Interviewer: The target is a nerve growth factor-related domain-containing protein from Clupeocephala.

Its sequence is: SISNWVLNKTNATDMAGREVTVLDHVTINNIKMKQFFFETTCHDDPSGNSRCLGIDARKWSSHCKNAHIFVRALTSFESNVAWRFIRINAECVCAISRHSWKT

The starting minibinder is: NEVELIAEILGLEPVDAAQILQIFSSKSIQELFKELAKERREGKKAGKSAIEVIELLIKKLEKYKDSEDGRINRYMLKTLKFMLKKLQ

Folding the sequences together gives this model.
């Protein structure tokens, strides 16, 4: 996985599934500060293969996928500025299924 | 206001507290901050350093990493450890 501070996020999805605009700065007590977020995403394989390492591919179908959390951010939706919870990639997890099995 | 609570607890300027608020969004963390505020009101010296407060938060959050909000707590731990590394 790769973790980075993201300083230039402009669009995000809130808890209601709406696309909101993330404001570049917030002003608190007359102090202007830049919004930033700590994101962790799955590391892309140069071959484009997202299968999990260490999984027996003969038995299992696997892929890495981003798992999210919601964090508070100052946002705009339809010209309404408010603090809203937005979806942030927080972990890379391994999704596994057994292709030959039926439940 | 949560920004002011965090700033008071951590001895930080409001801008730094707002950045931390973006990371702390769960009720488990809010309860942790209330506990820290109580400890501060009980006559501790004013203003622990940012490093000391971050270390204390890491220590307390380790207790909750497997809780109901586990992913959020693990994210917060990772973020705090990254911040601590940058400050050193």

Designer: All structures and binding outcomes here are computed predictions, not measurements.

Interviewer: The binder's Arg74 forms a salt bridge with the target's Glu91. Is predicted binding enhanced by mutating arginine 74 to glycine?

Designer: No, diminished, and the mutant has no reliable placement on the target. Glycine removes the positive charge and may also loosen the helix.

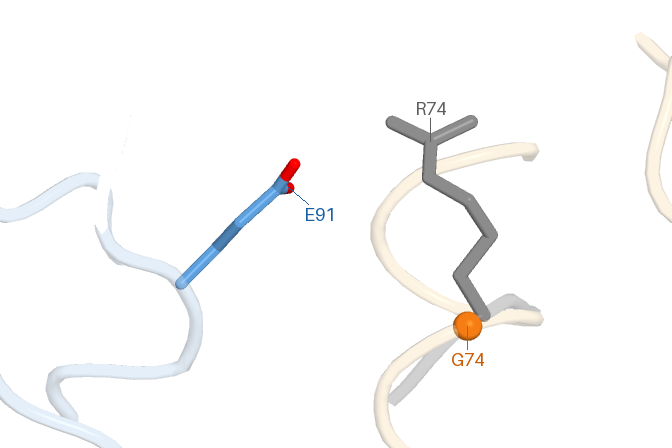
Arginine 74 to glycine near the target's Glu91, with the old side chain gray, the new one orange and target residues blue. The close-ups each come from a single predicted structure, whose polar contacts are dashed; the text goes by what most predictions agree on, which may be fewer bonds.

Interviewer: What do alanine 18 to leucine and threonine 79 to valine together do to affinity? Ala18 touches the target's Met33, and Thr79 its Trp5 and Phe38.

Designer: They raise it in the prediction, so this becomes the parent sequence. Leu18 reaches the target's Val26, Met33 and Trp83, while Val79 keeps only Phe38. Fuller hydrophobic packing probably helps, but neither mutation can be credited alone.

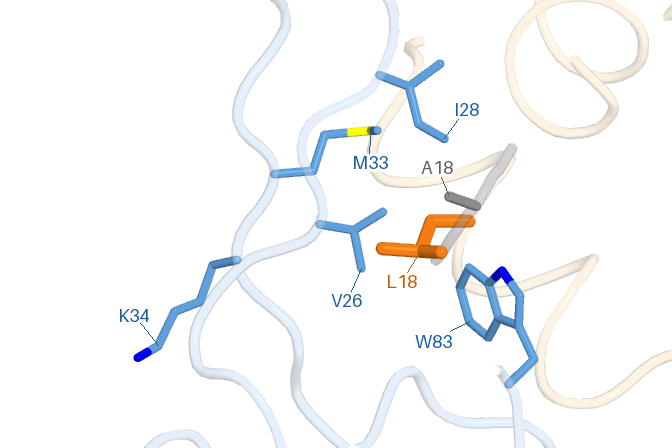
Alanine 18 to leucine beside the target's Val26, Met33 and Trp83.

Interviewer: With Leu18 on that patch and Arg74 paired with Glu91, is binding better after leucine 18 to isoleucine plus arginine 74 to asparagine, or not?

Designer: Not; it's predicted to be worse. Ile18 trades the target's Trp83 for Ile28, and Asn74 makes no lasting contact. I suspect the missing salt bridge, though both mutations could contribute.

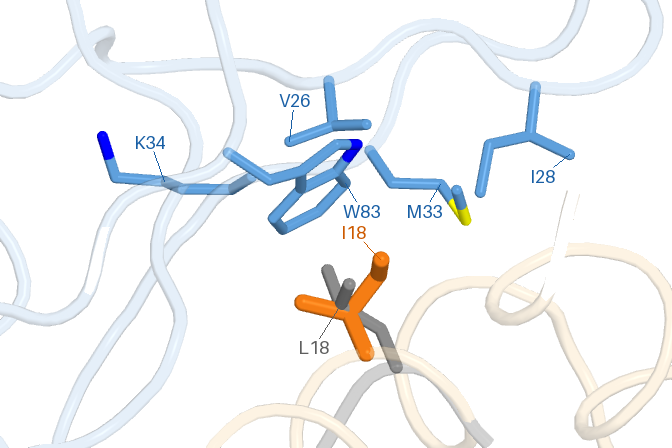
Leucine 18 to isoleucine near the target's Val26, Ile28, Met33 and Trp83.

Interviewer: The binder's Gln22 hydrogen-bonds to the target's Gln35 and Arg72 and touches Phe37. Its Arg71 lies against Ala67, Ile69 and Ala90 and pairs with Glu91. In which direction do glutamine 22 to glutamate and arginine 71 to leucine push binding?

Designer: Downward, as modelled. Glu22 touches only the target's Val71, and Leu71 keeps most of the packing but cannot form the salt bridge. Either set of lost polar contacts might be responsible.

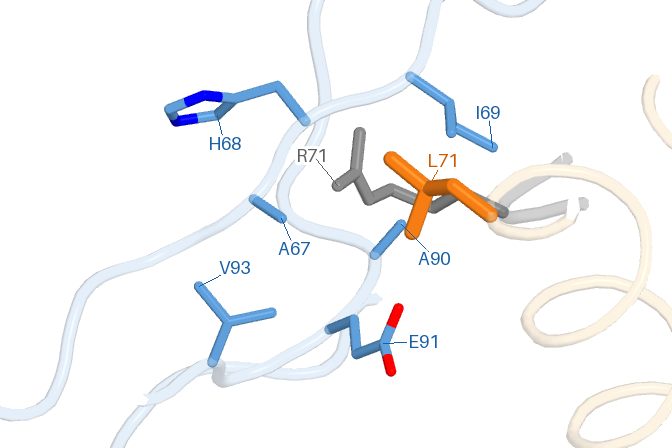
Arginine 71 to leucine near the target's Ala67, Ile69, Ala90 and Glu91.

Interviewer: Does arginine 74 to phenylalanine with lysine 78 to arginine tend to improve or spoil binding? Arg74 has its salt bridge, and Lys78 rests on the target's Phe38, hydrogen-bonding to Thr40 and the Ala90 backbone.

Designer: It tends to spoil predicted binding, and no dependable arrangement emerges. Losing the charge at 74 again seems a likely cause, so I cannot judge Arg78 separately.

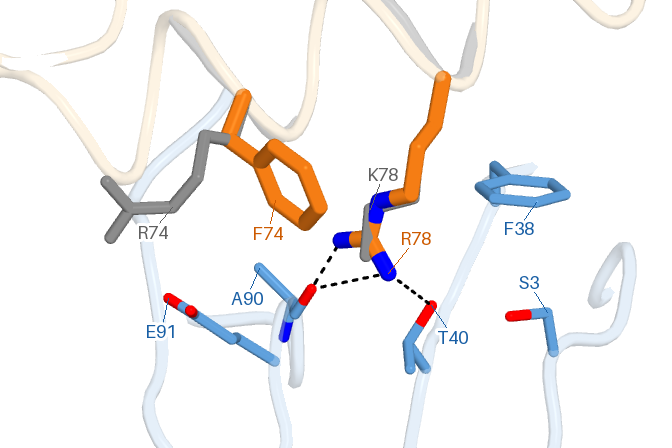
Lysine 78 to arginine and arginine 74 to phenylalanine near the target's Phe38, Thr40, Ala90 and Glu91.

Interviewer: Is binding enhanced by valine 3 to leucine with arginine 74 to tyrosine? Val3 touches the target's Ile28 and Met33, and Arg74 its Glu91.

Designer: No, the prediction has it diminished, with the binder's placement uncertain. Every replacement of Arg74 so far removes the positive charge, which suggests it matters. Leucine's own effect is unresolved.

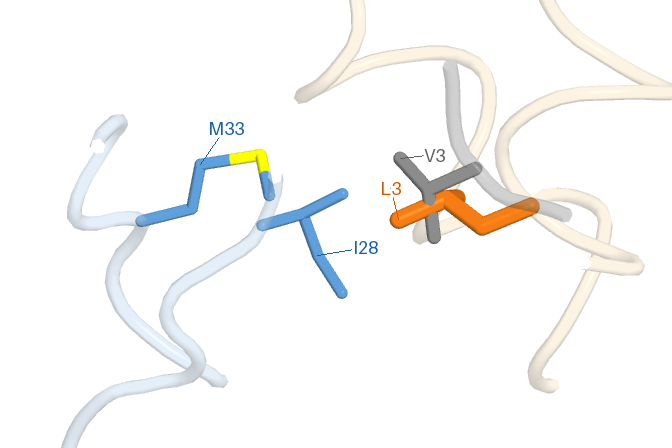
Valine 3 to leucine beside the target's Ile28 and Met33.

Interviewer: The binder's Phe82 sits against the target's Trp5. What does phenylalanine 82 to tyrosine do to affinity?

Designer: It leaves predicted affinity about where it is, and the parent sequence stays. Tyrosine makes the same contact, so its hydroxyl apparently adds little.

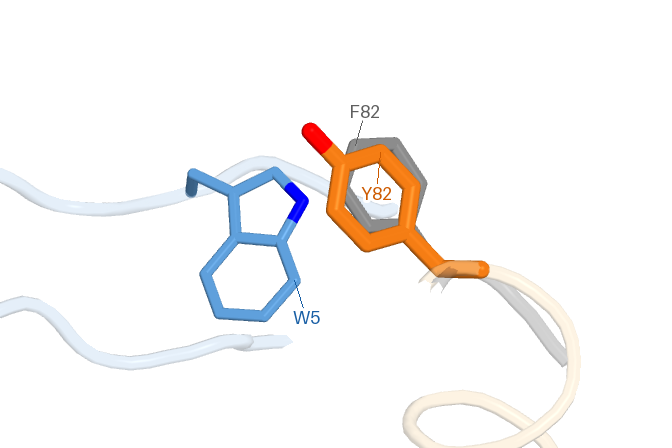
Phenylalanine 82 to tyrosine beside the target's Trp5.

Interviewer: Gln22 contacts the target's Gln35, Phe37 and Arg72. The binder's Tyr75 lies against Phe38, Ile69 and Ala90 and hydrogen-bonds to the Phe38 backbone. Is binding better after glutamine 22 to valine and tyrosine 75 to lysine, or not?

Designer: Not. It's predicted to be far worse, with no trustworthy binding geometry. Valine lacks the amide, and lysine puts a charge where a ring meets hydrophobic residues. Either could be costly.

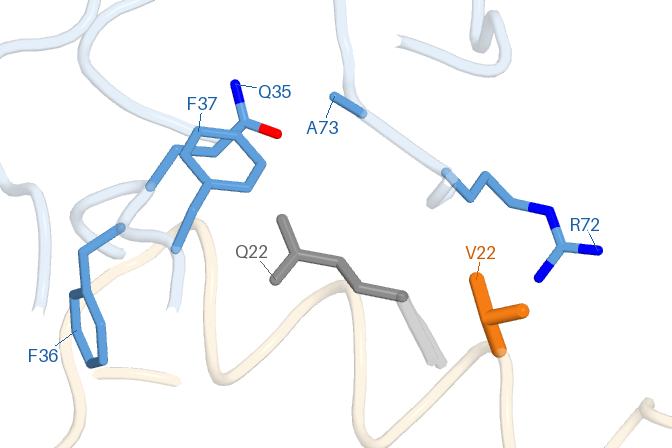
Glutamine 22 to valine, laid onto the parent's pose, near the target's Gln35, Phe37 and Arg72.

Interviewer: The binder's Val79 touches the target's Phe38. In which direction does valine 79 to leucine push binding?

Designer: Nowhere much; the computed binding stays put, and Val79 remains. Leucine reaches the target's Trp5 as well, but extra contact brings no evident gain.

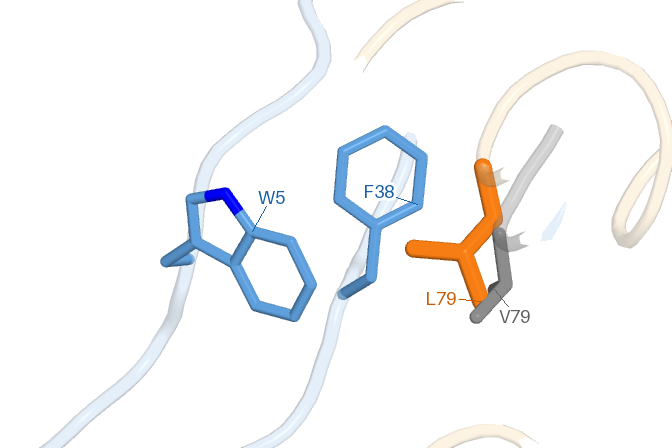
Valine 79 to leucine beside the target's Trp5 and Phe38.

Interviewer: Does leucine 18 to proline, at the target's Val26, Met33 and Trp83, tend to improve or spoil binding?

Designer: It tends to spoil it in the model. Pro18 keeps Met33 but exchanges Val26 and Trp83 for Lys34, Gln35 and Phe36. The binder's Gln19 also loses a hydrogen bond to the Phe36 backbone. Proline probably distorts this helix.

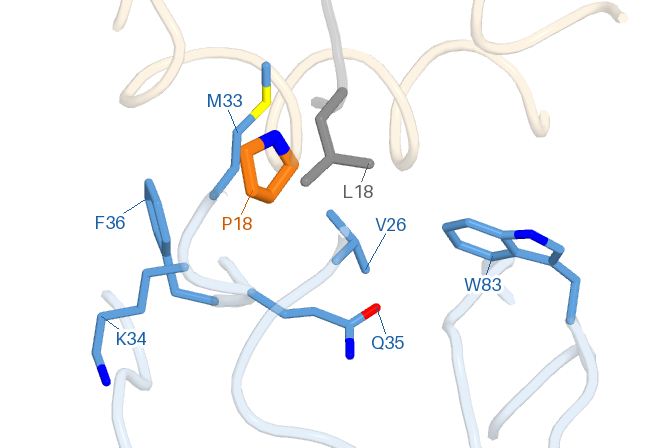
Leucine 18 to proline near the target's Val26, Trp83 and Met33 through Phe36.

Interviewer: The backbone of the binder's Leu21 hydrogen-bonds to the target's Arg72. Is binding enhanced by leucine 21 to lysine?

Designer: No, essentially unaltered in the prediction, so Leu21 stays. Lysine brings a positive charge close to Arg72, apparently at little net cost.

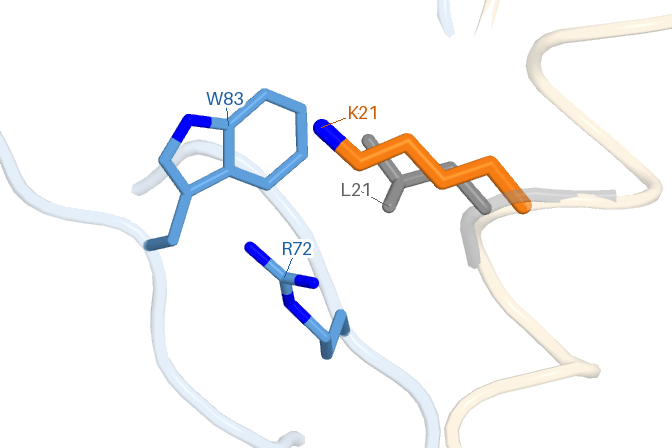
Leucine 21 to lysine near the target's Arg72 and Trp83.

Interviewer: What does tyrosine 75 to histidine do to affinity, given Tyr75's contacts with the target's Phe38, Ile69 and Ala90?

Designer: It raises predicted affinity greatly, making this the new parent sequence. His75 keeps those contacts, including the hydrogen bond to the Phe38 backbone, and the binder's Phe24 gains a backbone hydrogen bond to the target's Arg72. The smaller ring may fit better, but the contacts don't explain so large a gain.

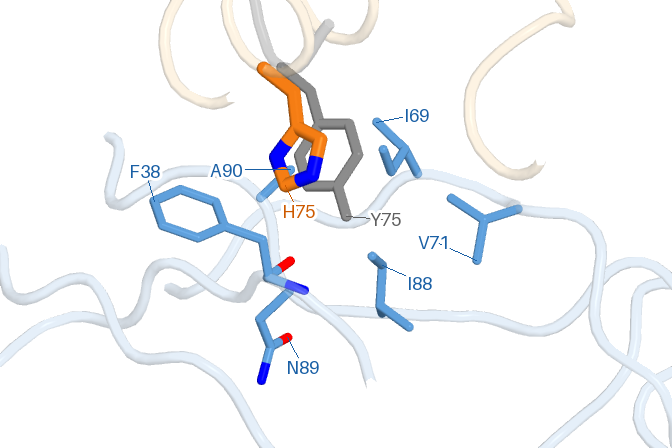
Tyrosine 75 to histidine among the target's Phe38, Ile69 and Ala90.

Interviewer: The binder's Asn1 only grazes the target's Ile28 and Asn29. Is binding better after asparagine 1 to aspartate, or not?

Designer: Not; it's expected to be worse. The binder's Asp1 and Glu4 both gain hydrogen bonds to Asn29, while its Val3 loses the target's Met33. Those changes don't clearly account for the decline.

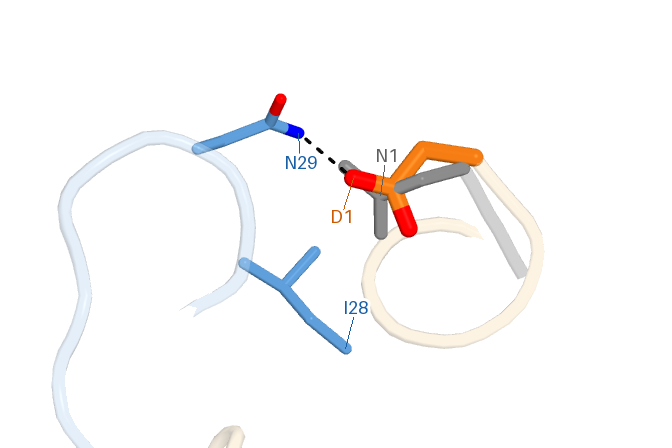
Asparagine 1 to aspartate near the target's Ile28 and Asn29.

Interviewer: Leu18 now touches the target's Val26 and Met33, and Lys78 its Phe38, Thr40 and Ala90. In which direction do leucine 18 to phenylalanine and lysine 78 to asparagine push binding?

Designer: Sharply downward in the prediction. Phe18 adds the target's Ile28 and Trp83, but Asn78 loses both hydrogen bonds and hardly reaches Phe38. Asparagine is probably too short, though the bulkier Phe18 may share the blame.

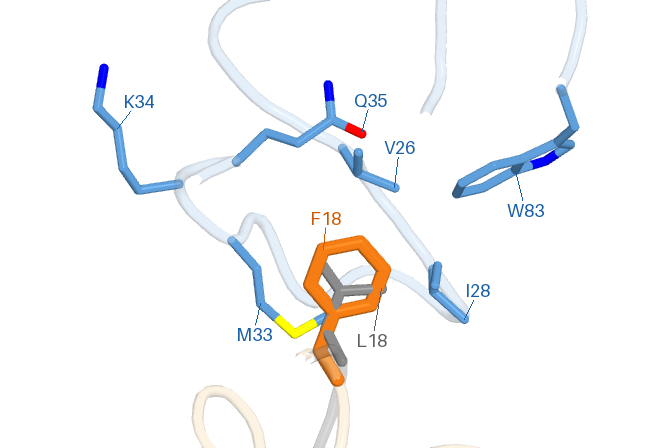
Leucine 18 to phenylalanine near the target's Val26, Ile28, Met33 and Trp83.

Interviewer: The binder's Gln19 rests against the target's Trp5 and Phe36 and hydrogen-bonds to the Phe36 backbone. Does glutamine 19 to glutamate tend to improve or spoil binding?

Designer: It tends to spoil predicted binding badly. The packing survives, but the hydrogen bond goes. Glutamate has nearly the same shape, which points to the lost amide or the new charge.

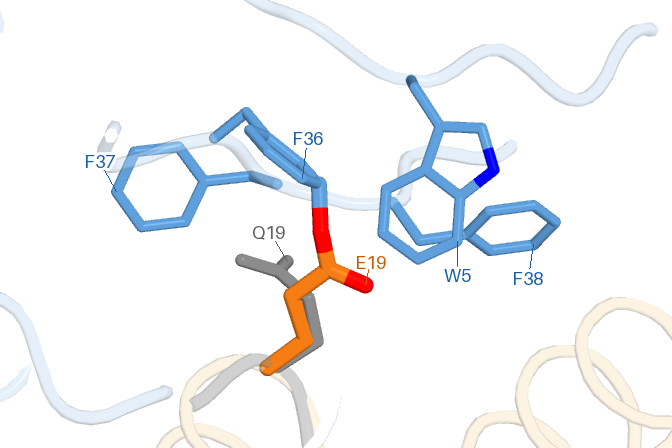
Glutamine 19 to glutamate beside the target's Trp5 and Phe36.

Interviewer: Is binding enhanced by leucine 21 to arginine, where the backbone bonds to the target's Arg72?

Designer: Yes, enhanced in the model, and this becomes the parent sequence. Arg21 lies against Arg72 despite their like charges. The binder's Glu4 and Arg71 gain hydrogen bonds to the target's Asn29 and His68 backbone, respectively, while its Phe24 loses the bond to Arg72. Flat arginine groups can stack, which might explain why lysine brings no such gain.

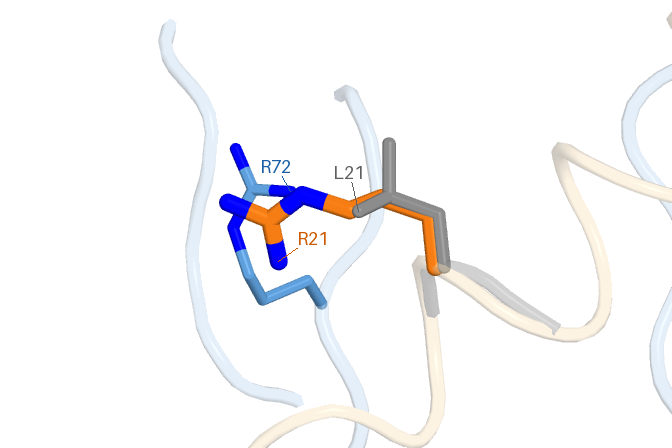
Leucine 21 to arginine beside the target's Arg72.

Interviewer: What does glutamine 19 to arginine do to affinity, with Gln19 still touching the target's Trp5 and bonded to Phe36?

Designer: It reduces predicted affinity greatly. Arg19 touches both rings but loses the hydrogen bond, and the binder's Arg21 no longer lies against the target's Arg72. Since either charge does poorly at 19, the neutral amide seems important.

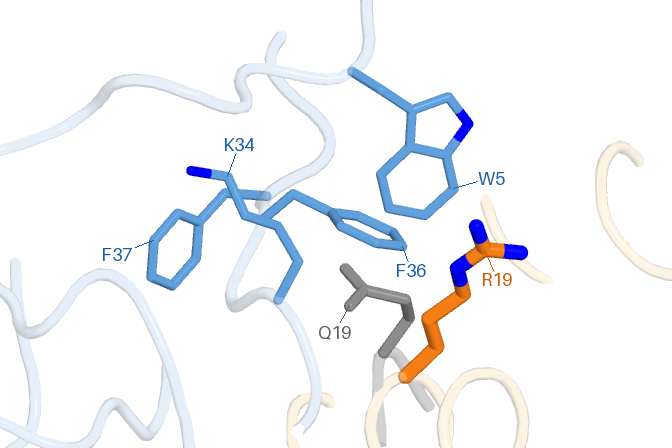
Glutamine 19 to arginine near the target's Trp5 and Phe36.

Interviewer: Which design comes out best overall?

Designer: The one carrying Leu18, Arg21, His75 and Val79. It has a confidently modelled interface and is predicted to bind far better than the starting design.

Its sequence is: NEVELIAEILGLEPVDALQIRQIFSSKSIQELFKELAKERREGKKAGKSAIEVIELLIKKLEKYKDSEDGRINRHMLKVLKFMLKKLQ

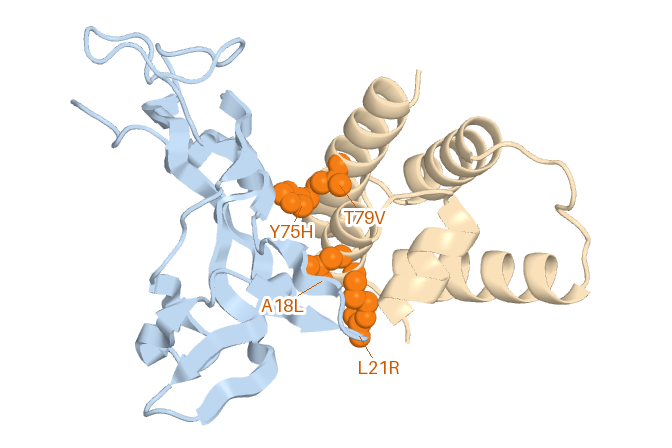
The final complex, with the target pale blue, the binder pale orange and side chains that differ from the start as orange spheres.

Interviewer: What does this target want from a binder?

Designer: The predictions favor two helices carrying most of the interface. On one, they favor leucine at 18 against the target's Val26 and Met33, glutamine at 19 bonding to the Phe36 backbone, and arginine at 21 against Arg72. On the other, they favor arginine at 74 paired with Glu91, histidine at 75 against Phe38, Ile69 and Ala90, valine or leucine at 79, and phenylalanine or tyrosine at 82.

The binder's Gln22, Arg71 and Lys78 also look worth keeping for their polar contacts, though they change only in double mutants. The predictions argue against proline at 18, glutamate or arginine at 19, aspartate at 1, and giving up the positive charge at 74.